# Swapping side chains in a minibinder against ribosomal protein uS5

The surface in question, on small ribosomal subunit protein uS5, spans beta strands, a loop and a neighbouring helix, and mixes nonpolar side chains with charged ones. A helical minibinder of 68 residues covers it.

Target: MSNIGRNVSGDLKEKLISVNRVSKTVKGGRIFSFSALTVVGDGHGKVGFGYGKAREVPSAIQKAMEKARRNMIQVPLNNGTLQYSVTGSYTGSYIFMKPASNGTGIIAGGAMRSVLEVAGVHNVLAKTYGSTNPINVVRATMLVLESMKSPEMIALKRNKLVKEILENSYL

Starting binder: SQSERDFRKLINFLKRMAKLLSEDEFMRLVQAMLGHEISEVVKVIRQVEGMGPDEALAKVEEILGANQ

Modelled complex:
Amino acid sequence: MSNIGRNVSGDLKEKLISVNRVSKTVKGGRIFSFSALTVVGDGHGKVGFGYGKAREVPSAIQKAMEKARRNMIQVPLNNGTLQYSVTGSYTGSYIFMKPASNGTGIIAGGAMRSVLEVAGVHNVLAKTYGSTNPINVVRATMLVLESMKSPEMIALKRNKLVKEILENSYL
Amino acid sequence: SQSERDFRKLINFLKRMAKLLSEDEFMRLVQAMLGHEISEVVKVIRQVEGMGPDEALAKVEEILGANQ
């Protein structure tokens, strides 16, 4: 029985991916703020990302990390790699990821590498095409990972759908 | 958690540097850290903290390890 109530949380890995200055036109001129992009993961398939803005960089990073912790997904990994090859896109960023054997390591561009590292992917071949904007690359990566299914999950989903159909038939 | 304490060290370091550096210098430091430009980060820490090269390198390794 897993202990959800464990008070040890030293398993979370946290990474800062980017920090950018952001200007915004407002009444009376321009203001400057900062944006930060962070990722968090448990190294066992649980991963999230956050994008935060604040007037100061440390505050932007903290906001981004808080958002990342609240918006985590579970990725069904296969022996430290992906279940199958996948592609995805978000706003002009296109990504490709392919499972790899033990010993390959993480072959990926910076933003995508950070997501995969904290997620617990140890072996993968990945490539970004089009825009390399870190937020778009991270979003595309998260969408692809969120959609990934294991054979066991696919089988369970089919059984649930069959049970729902049978439960909704009127005898 | 150890990861949460390590990340808190990074945040506290950045807060301190933001008070000691100009905005341009601070952003240059942040970009150097994200790019793993070890010599640039060491140079800034030595300048700001006044520590020796071995001590500064050890601090950089701690900070970059927290961010990986």
């Amino acid at each position: 029985m897993s202990n959800i109530g464990r008070n040890v949380s030293g398993d979370l890995k946290e990474k800062l991916i980017s920090v950018n200055r952001v200007s915004k036109t407002v009444k009376g001129g321009r203001i400057f703020s900062f944006s930060a992009l962070t990722v968090v993961g448990d190294g066992h398939g649980k991963v999230g990302f956050g994008y935060g803005k604040a007037r100061e960089v440390p505050s932007a990073i903290q906001k981004a990390m808080e958002k990342a912790r609240r918006n985590m997904i579970q990725v069904p990994l296969n022996n430290g790699t992906l279940q199958y090859s996948v592609t995805g896109s978000y706003t002009g960023s296109y990504i490709f990821m392919k499972p790899a054997s033990n010993g390959t390591g993480i072959i990926a561009g910076g933003a995508m590498r950070s997501v995969l590292e904290v997620a617990g992917v140890h072996n993968v071949l990945a490539k970004t095409y089009g825009s390399t904007n870190p937020i778009n690359v991270v979003r595309a990566t998260m969408l692809v990972l969120e959609s990934m299914k294991s054979p066991e999950m696919i089988a369970l989903k089919r059984n649930k759908l069959v049970k729902e159909i049978l439960e909704n038939s009127y005898l | 958690s150890q990861s949460e304490r390590d990340f808190r060290k990074l945040i506290n370091f950045l807060k301190r540097m933001a008070k000691l550096l100009s905005e341009d210098e601070f952003m240059r430091l942040v970009q150097a850290m994200l790019g793993h430009e070890i010599s640039e980060v060491v140079k800034v820490i030595r300048q700001v903290e006044g520590m020796g090269p071995d001590e500064a390198l050890a601090k950089v390794e701690e900070i970059l390890g927290a961010n990986q």

All structures and binding outcomes here are computed predictions, and none is measured. Each mutant is made from the incumbent, the best design so far, and its swaps are dropped unless it takes that title.

## Q68E

Problem. The binder's last residue, Gln68, only grazes target Lys15. Is Q68E predicted to let the binder engage the target more strongly?

Solution. No, about as strongly. Glu68 makes no lasting contact, probably because the chain end is too loose to hold a salt bridge.

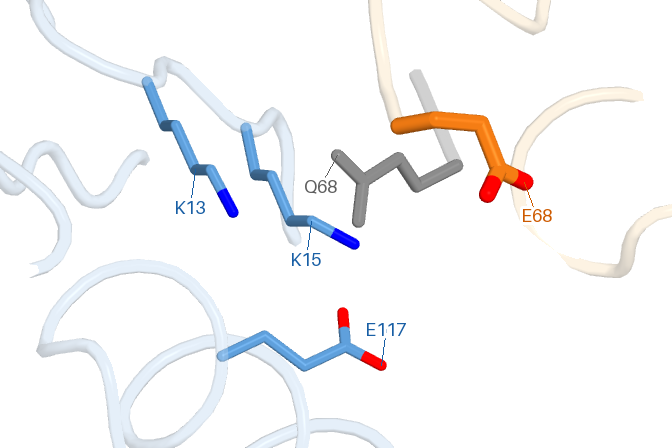
Q68E with target Lys13, Lys15 and Glu117; in close-ups the old side chain is gray, the new one orange and target residues blue. Here and below, any dashes link polar atoms that lie close in one sampled model; a bond that most other predictions lack is treated as absent in the text.

## S1Q

Problem. At the binder's other end, Ser1 rests against target Gly10. Is S1Q a predicted help, a hindrance or neither?

Solution. Neither, really. Gln1 finds no stable partner, so the serine's contact seems to be worth little.

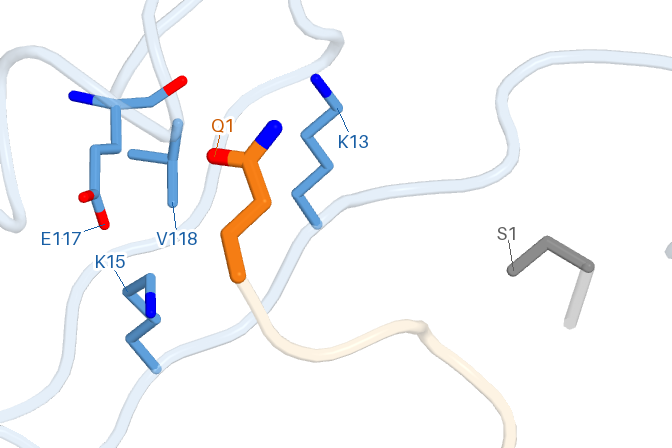
S1Q with target Lys13, Lys15 and Glu117, the old binder laid onto the new pose.

## E4H, K15Y, E23Y

Problem. In the binder's first helix, Glu4 sits near the like charge of target Glu14, and Lys15 touches target Pro58. In its second, Glu23 lies against target Arg21 and Phe34, forming a salt bridge with the arginine. Do these swaps cost any predicted binding?

Solution. Yes, a great deal is lost. The mutant cannot be placed reliably on the target. Bulky rings may fit poorly, but no single swap can be blamed.

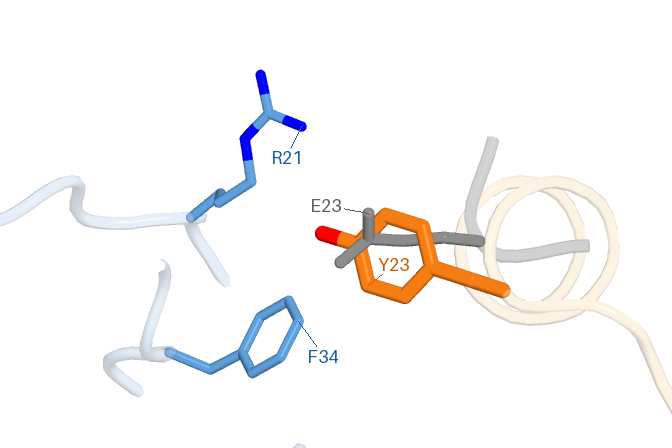
E23Y with target Arg21 and Phe34.

## S3M, F26W, L34V

Problem. Binder Ser3 touches target Leu12 and hydrogen-bonds to its backbone. Binder Phe26 meets target Val57, and the binder's loop residue Leu34 lies on target Leu16 and Ser18. Does this mutant's predicted binding drop?

Solution. Yes, steeply, and no dependable pose emerges. Methionine lacks serine's hydroxyl, tryptophan needs more room and valine has less reach; any of these could matter.

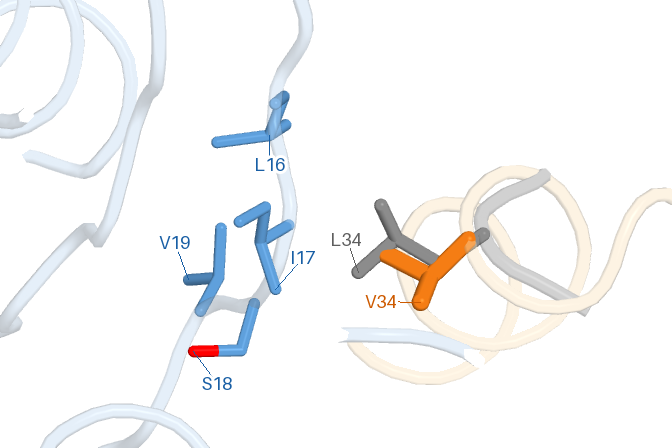
L34V with target Leu16 through Val19, the mutant laid onto the earlier pose.

## E4M, E23N, Q31N

Problem. Binder Glu4 is near target Glu14, binder Glu23 pairs with target Arg21, and binder Gln31 hydrogen-bonds to the backbone of target Val19. Where is this mutant predicted to land relative to the incumbent?

Solution. Below it, with its position on the target uncertain. Any relief of repulsion at position 4 may be outweighed by changes at the other sites, such as Asn31 falling short of the strand.

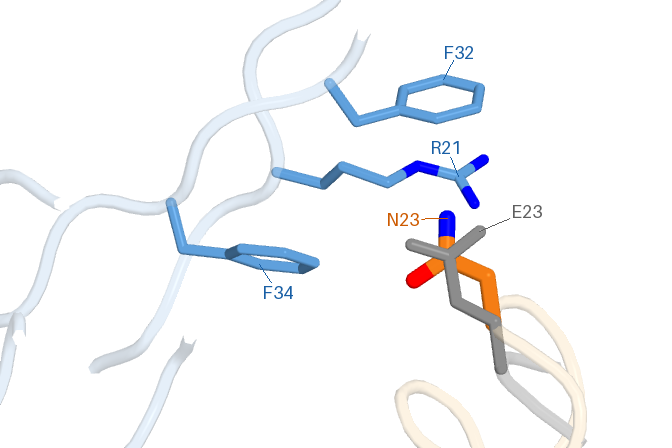
E23N with target Arg21, Phe32 and Phe34.

## F7R

Problem. Phe7, in the binder's first helix, lies against target Glu14, Ile61 and Met65. Suppose it becomes arginine: is that a predicted upgrade?

Solution. No, a downgrade, with no trustworthy pose. Although a glutamate is nearby, the isoleucine and methionine probably make this site too oily for a charge.

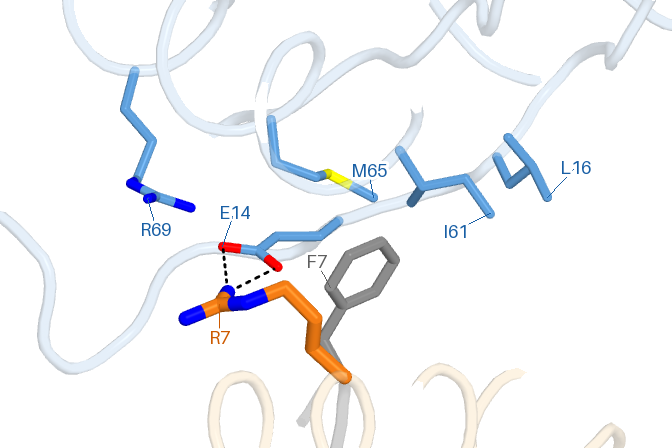
F7R with target Glu14, Ile61 and Met65.

## S1Q, F7M, E23L

Problem. Binder Ser1 touches target Gly10, binder Phe7 covers target Glu14, Ile61 and Met65, and binder Glu23 meets target Arg21 and Phe34. Are these swaps predicted to make the binder engage more strongly?

Solution. Yes, far more strongly, and this mutant becomes the incumbent. The pose shifts. Gln1 forms a backbone hydrogen bond with target Gly10, Met7 keeps only target Met65, and Leu23 lies against target Arg21 and Phe34 without a salt bridge. Binder Ile11 trades target Gln62 for Pro58, which binder Leu14 also reaches, and binder Gly35 gains a backbone hydrogen bond to target Lys15. The new seating may explain the gain, but no single swap can be credited.

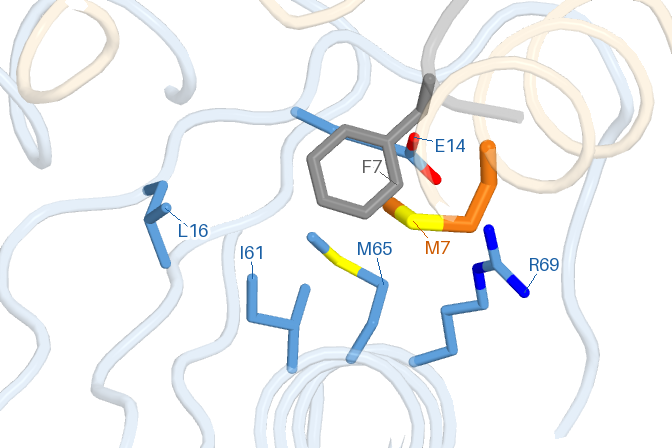
F7M with target Glu14, Ile61 and Met65.

## I38P

Problem. Ile38, in the binder's third helix, touches target Glu14, and their backbones share a hydrogen bond. Is I38P a predicted help, a hindrance or neither?

Solution. A large hindrance. Pro38 still touches the glutamate, but the hydrogen bond is gone, most likely because proline has no backbone NH to donate. Binder Leu14 also leaves target Pro58. New contacts from binder Ser3 to target Leu12 and binder Ile11 to target Gln62 do not compensate.

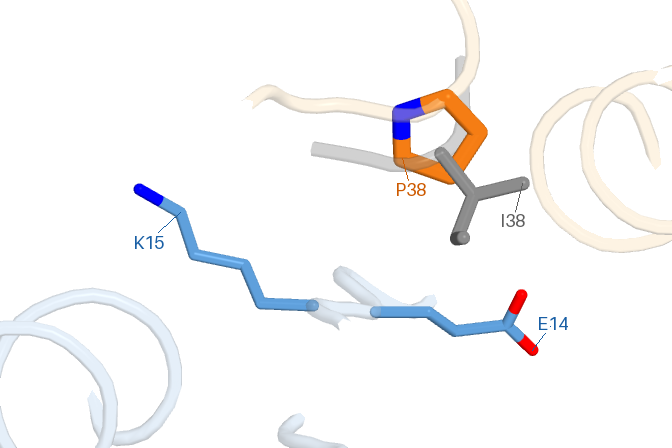
I38P with target Glu14 and Lys15.

## I11S

Problem. Ile11, in the binder's first helix, sits on Pro58 and Ile61 of the target helix. Does I11S cost any predicted binding?

Solution. Yes, much is lost, along with any well-defined pose. Small, polar serine presumably leaves this nonpolar patch uncovered.

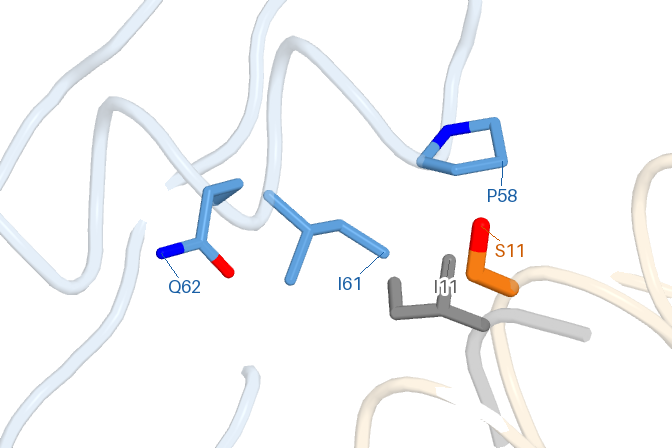
I11S with target Pro58, Ile61 and Gln62.

## M7F

Problem. Binder Met7 touches only target Met65. With phenylalanine back in its place, does predicted binding drop?

Solution. No, it climbs, and this mutant becomes the incumbent, retaining Gln1 and Leu23. Phe7 spans target Ile61, Gln62 and Met65, suggesting that a broad ring covers the helix better than a slender chain. Binder Ile11 regains target Gln62, binder Met27 reaches target Val19, and binder Gln2 makes a backbone hydrogen bond to target Asp11. Binder Leu14 eases away from target Pro58.

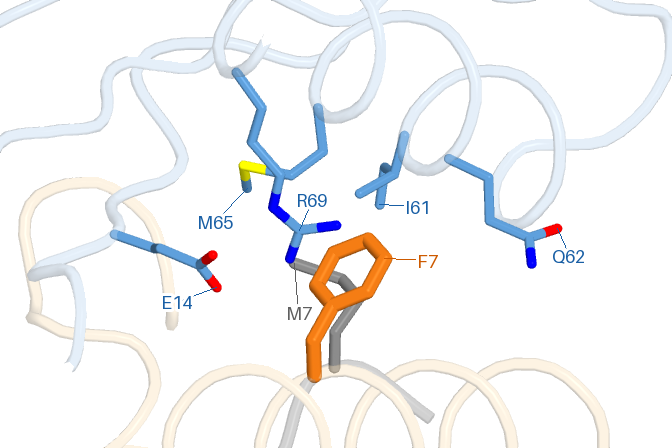
M7F with target Ile61, Gln62 and Met65.

## Q2K, F7T, L34Y

Problem. Binder Gln2 bonds through its backbone to target Asp11, binder Phe7 covers the target helix, and binder Leu34 lies along target Leu16, Ile17 and Ser18. Where is this mutant predicted to land relative to the incumbent?

Solution. Far below it, with no credible placement. Losing the ring at position 7 is a natural suspect, though Lys2 or the bulky Tyr34 could share the blame.

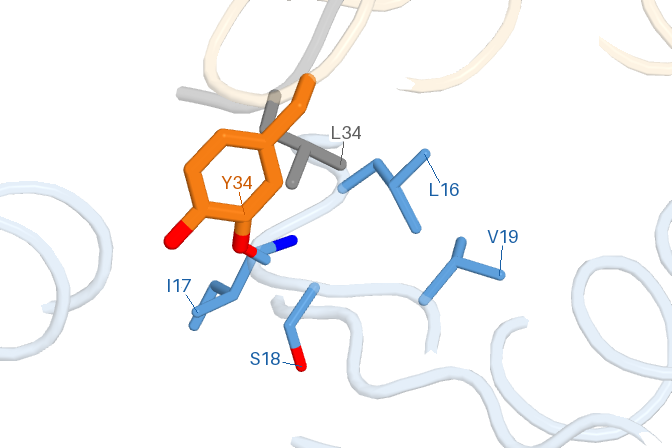
L34Y with target Leu16 through Val19.

## I11N

Problem. Binder Ile11 now contacts target Pro58, Ile61 and Gln62. Suppose asparagine replaces it: is that a predicted upgrade?

Solution. No, a severe downgrade, and the pose becomes uncertain. Asparagine is closer to isoleucine in size than serine is, so the site appears to need nonpolar character as well as bulk.

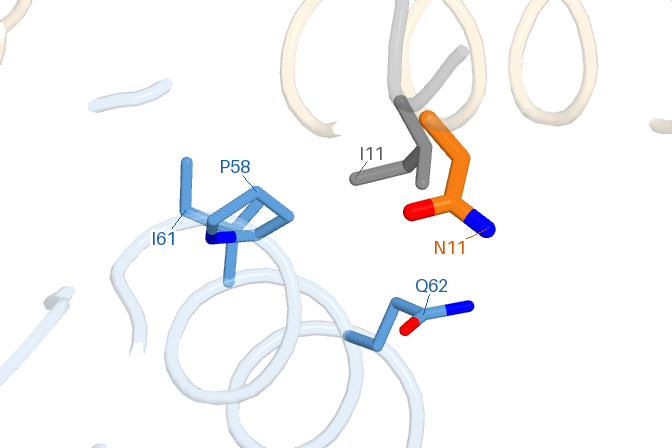
I11N with target Pro58, Ile61 and Gln62, the mutant laid onto the earlier pose.

## I11A, L14F, M27I

Problem. Binder Ile11 sits on the target helix, binder Leu14 just brushes target Pro58 and Ile61, and binder Met27 touches target Val19 and Phe34. Is this mutant predicted to engage more strongly?

Solution. No, far less strongly, and it finds no reliable seat. Shrinking Ile11 would fit the earlier losses at that position, but the other swaps may also contribute.

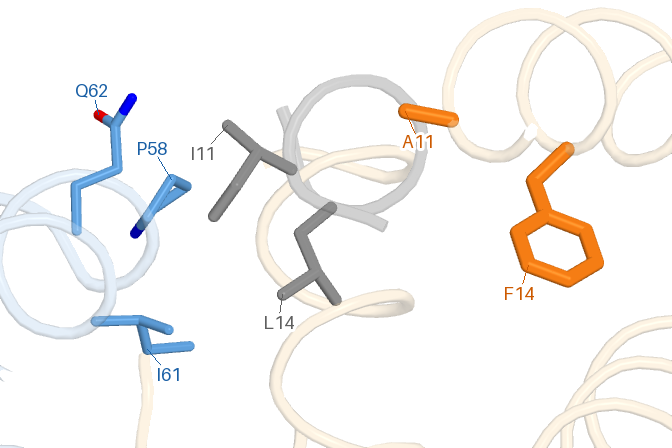
I11A and L14F with target Pro58, Ile61 and Gln62, the mutant laid onto the earlier pose.

## Q1M, M27I, E37V

Problem. Binder Gln1 skims target Asp11, binder Met27 meets target Val19 and Phe34, and the binder's loop residue Glu37 lies against target Lys13 and Lys15. Are these swaps a predicted help, a hindrance or neither?

Solution. A major hindrance, leaving the pose unresolved. Valine removes a negative charge beside the lysines, and branched isoleucine may fit worse than flexible methionine. M27I appears in both this loss and the previous one, but never alone.

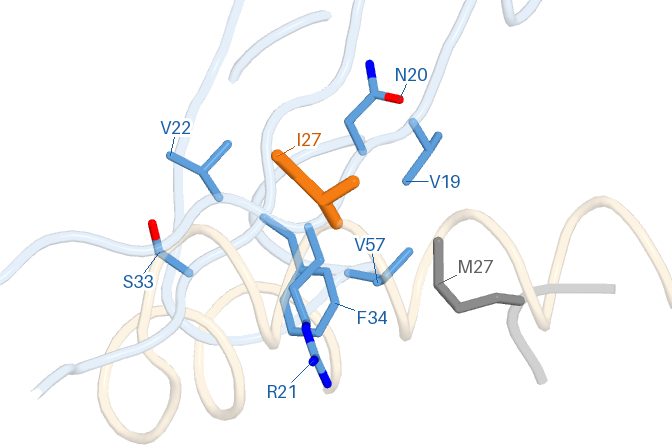
M27I with target Val19, Phe34 and Val57, the mutant laid onto the earlier pose.

## L14D

Problem. Leu14, in the binder's first helix, makes only glancing contact with target Pro58 and Ile61. Does L14D cost any predicted binding?

Solution. Yes, a lot, and no convincing pose remains. So light a contact does not explain the loss. Aspartate may bring charge into a nonpolar setting or unsettle the binder's own helix.

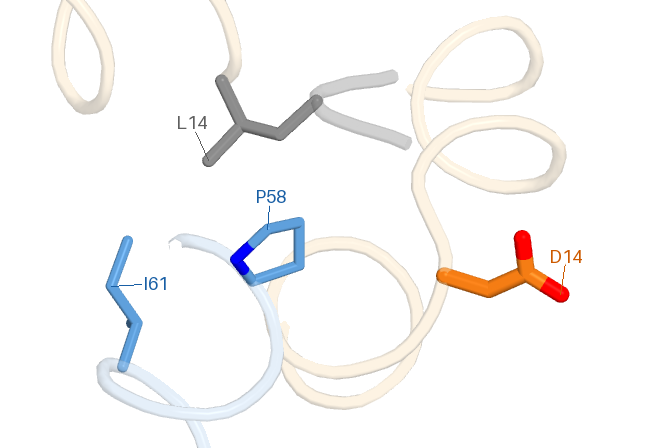
L14D with target Pro58 and Ile61, the mutant laid onto the earlier pose.

## L23A

Problem. Binder Leu23 rests on target Arg21 and Phe34. Does predicted binding drop with L23A?

Solution. No, it holds steady. Ala23 has no persistent contact, and binder Met27 loses target Val19, so these contacts appear dispensable. The incumbent stays.

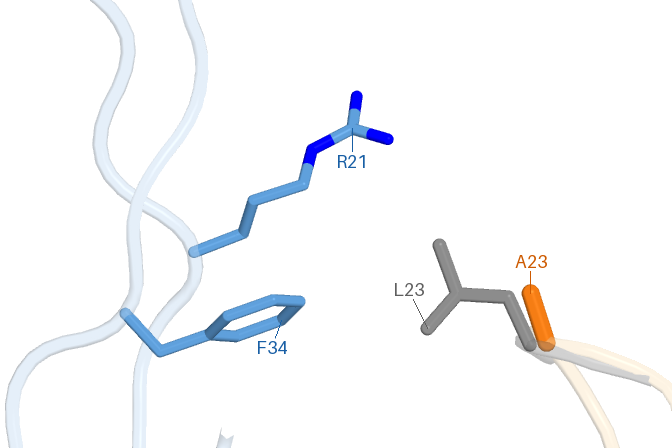
L23A with target Arg21 and Phe34.

## Q2D

Problem. Binder Gln2 makes a backbone hydrogen bond to target Asp11. Where is Q2D predicted to land relative to the incumbent?

Solution. On par. Asp2 loses the bond and sits near the like charge of target Asp11, but water probably screens the repulsion at this edge of the interface.

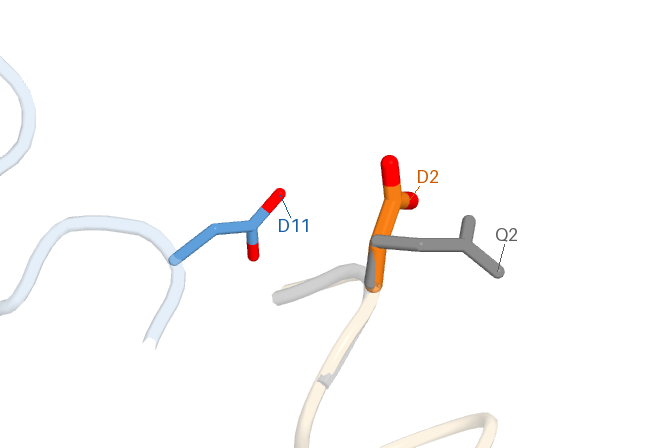
Q2D with target Asp11.

## Q2P, L34K, E37S

Problem. Binder Gln2 bonds to target Asp11, binder Leu34 covers target Leu16 through Ser18, and binder Glu37 meets target Lys13 and Lys15. Suppose all are swapped: is that a predicted upgrade?

Solution. No, a large downgrade. Pro2 touches target Gly10, Lys34 keeps only target Ser18, and Ser37 hardly reaches target Glu14 and Lys15. Binder Met27 also loses target Val19. A weakened hold on the strand is the likely cause, though the swaps cannot be separated.

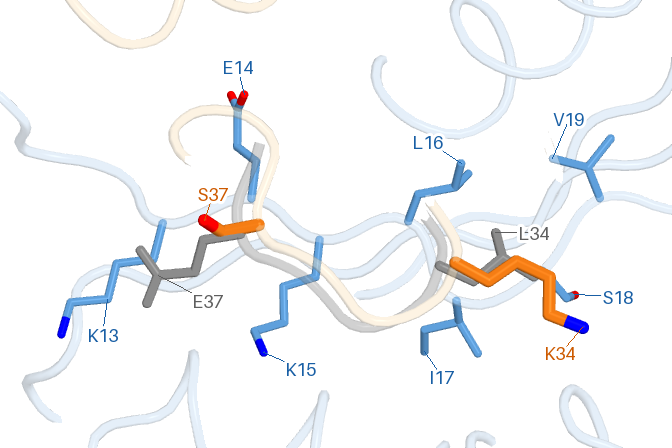
L34K and E37S with target Lys13 through Val19.

## What this target wants

The best design is the M7F mutant, which differs from the start only by S1Q and E23L. It is predicted to bind far better than the start, with a confidently modelled interface.

Final binder: QQSERDFRKLINFLKRMAKLLSLDEFMRLVQAMLGHEISEVVKVIRQVEGMGPDEALAKVEEILGANQ

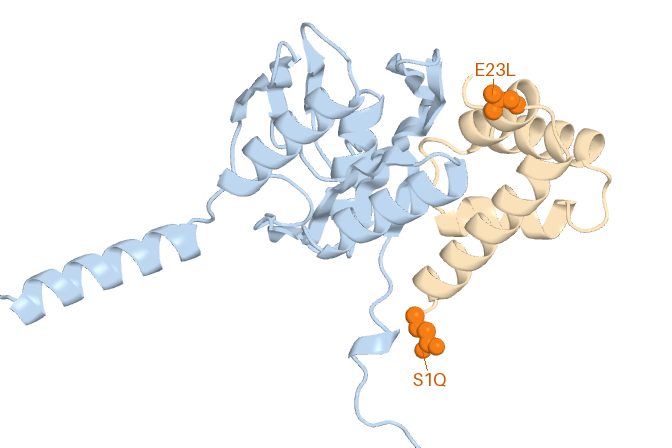
The final complex, with the target pale blue, the binder pale orange and the side chains that differ from the start as orange spheres.

Against the target helix, the predictions favor an aromatic ring at binder position 7, covering target Ile61 through Met65, and a sizeable nonpolar side chain at 11, over target Pro58 and Ile61. They also favor leucine at binder position 14, despite its light contact.

Along the target strand, they favor a residue at binder position 38 whose backbone can hydrogen-bond to target Glu14. Keeping binder Phe26, Met27, Leu34 and Glu37 looks prudent, though each is changed only alongside other swaps.

Binder positions 1, 2 and 68 tolerate the single swaps tried. At 23, leucine and alanine do about equally well, and the salt bridge to target Arg21 appears unnecessary. Since S1Q alone changes little, removing Glu23 may underlie the gain, but E23L is never tried alone, and the multi-swap mutants with tyrosine or asparagine there lose ground.

The predictions weigh most clearly against charge at binder positions 7 and 14, small or polar side chains at 11, and proline at 38.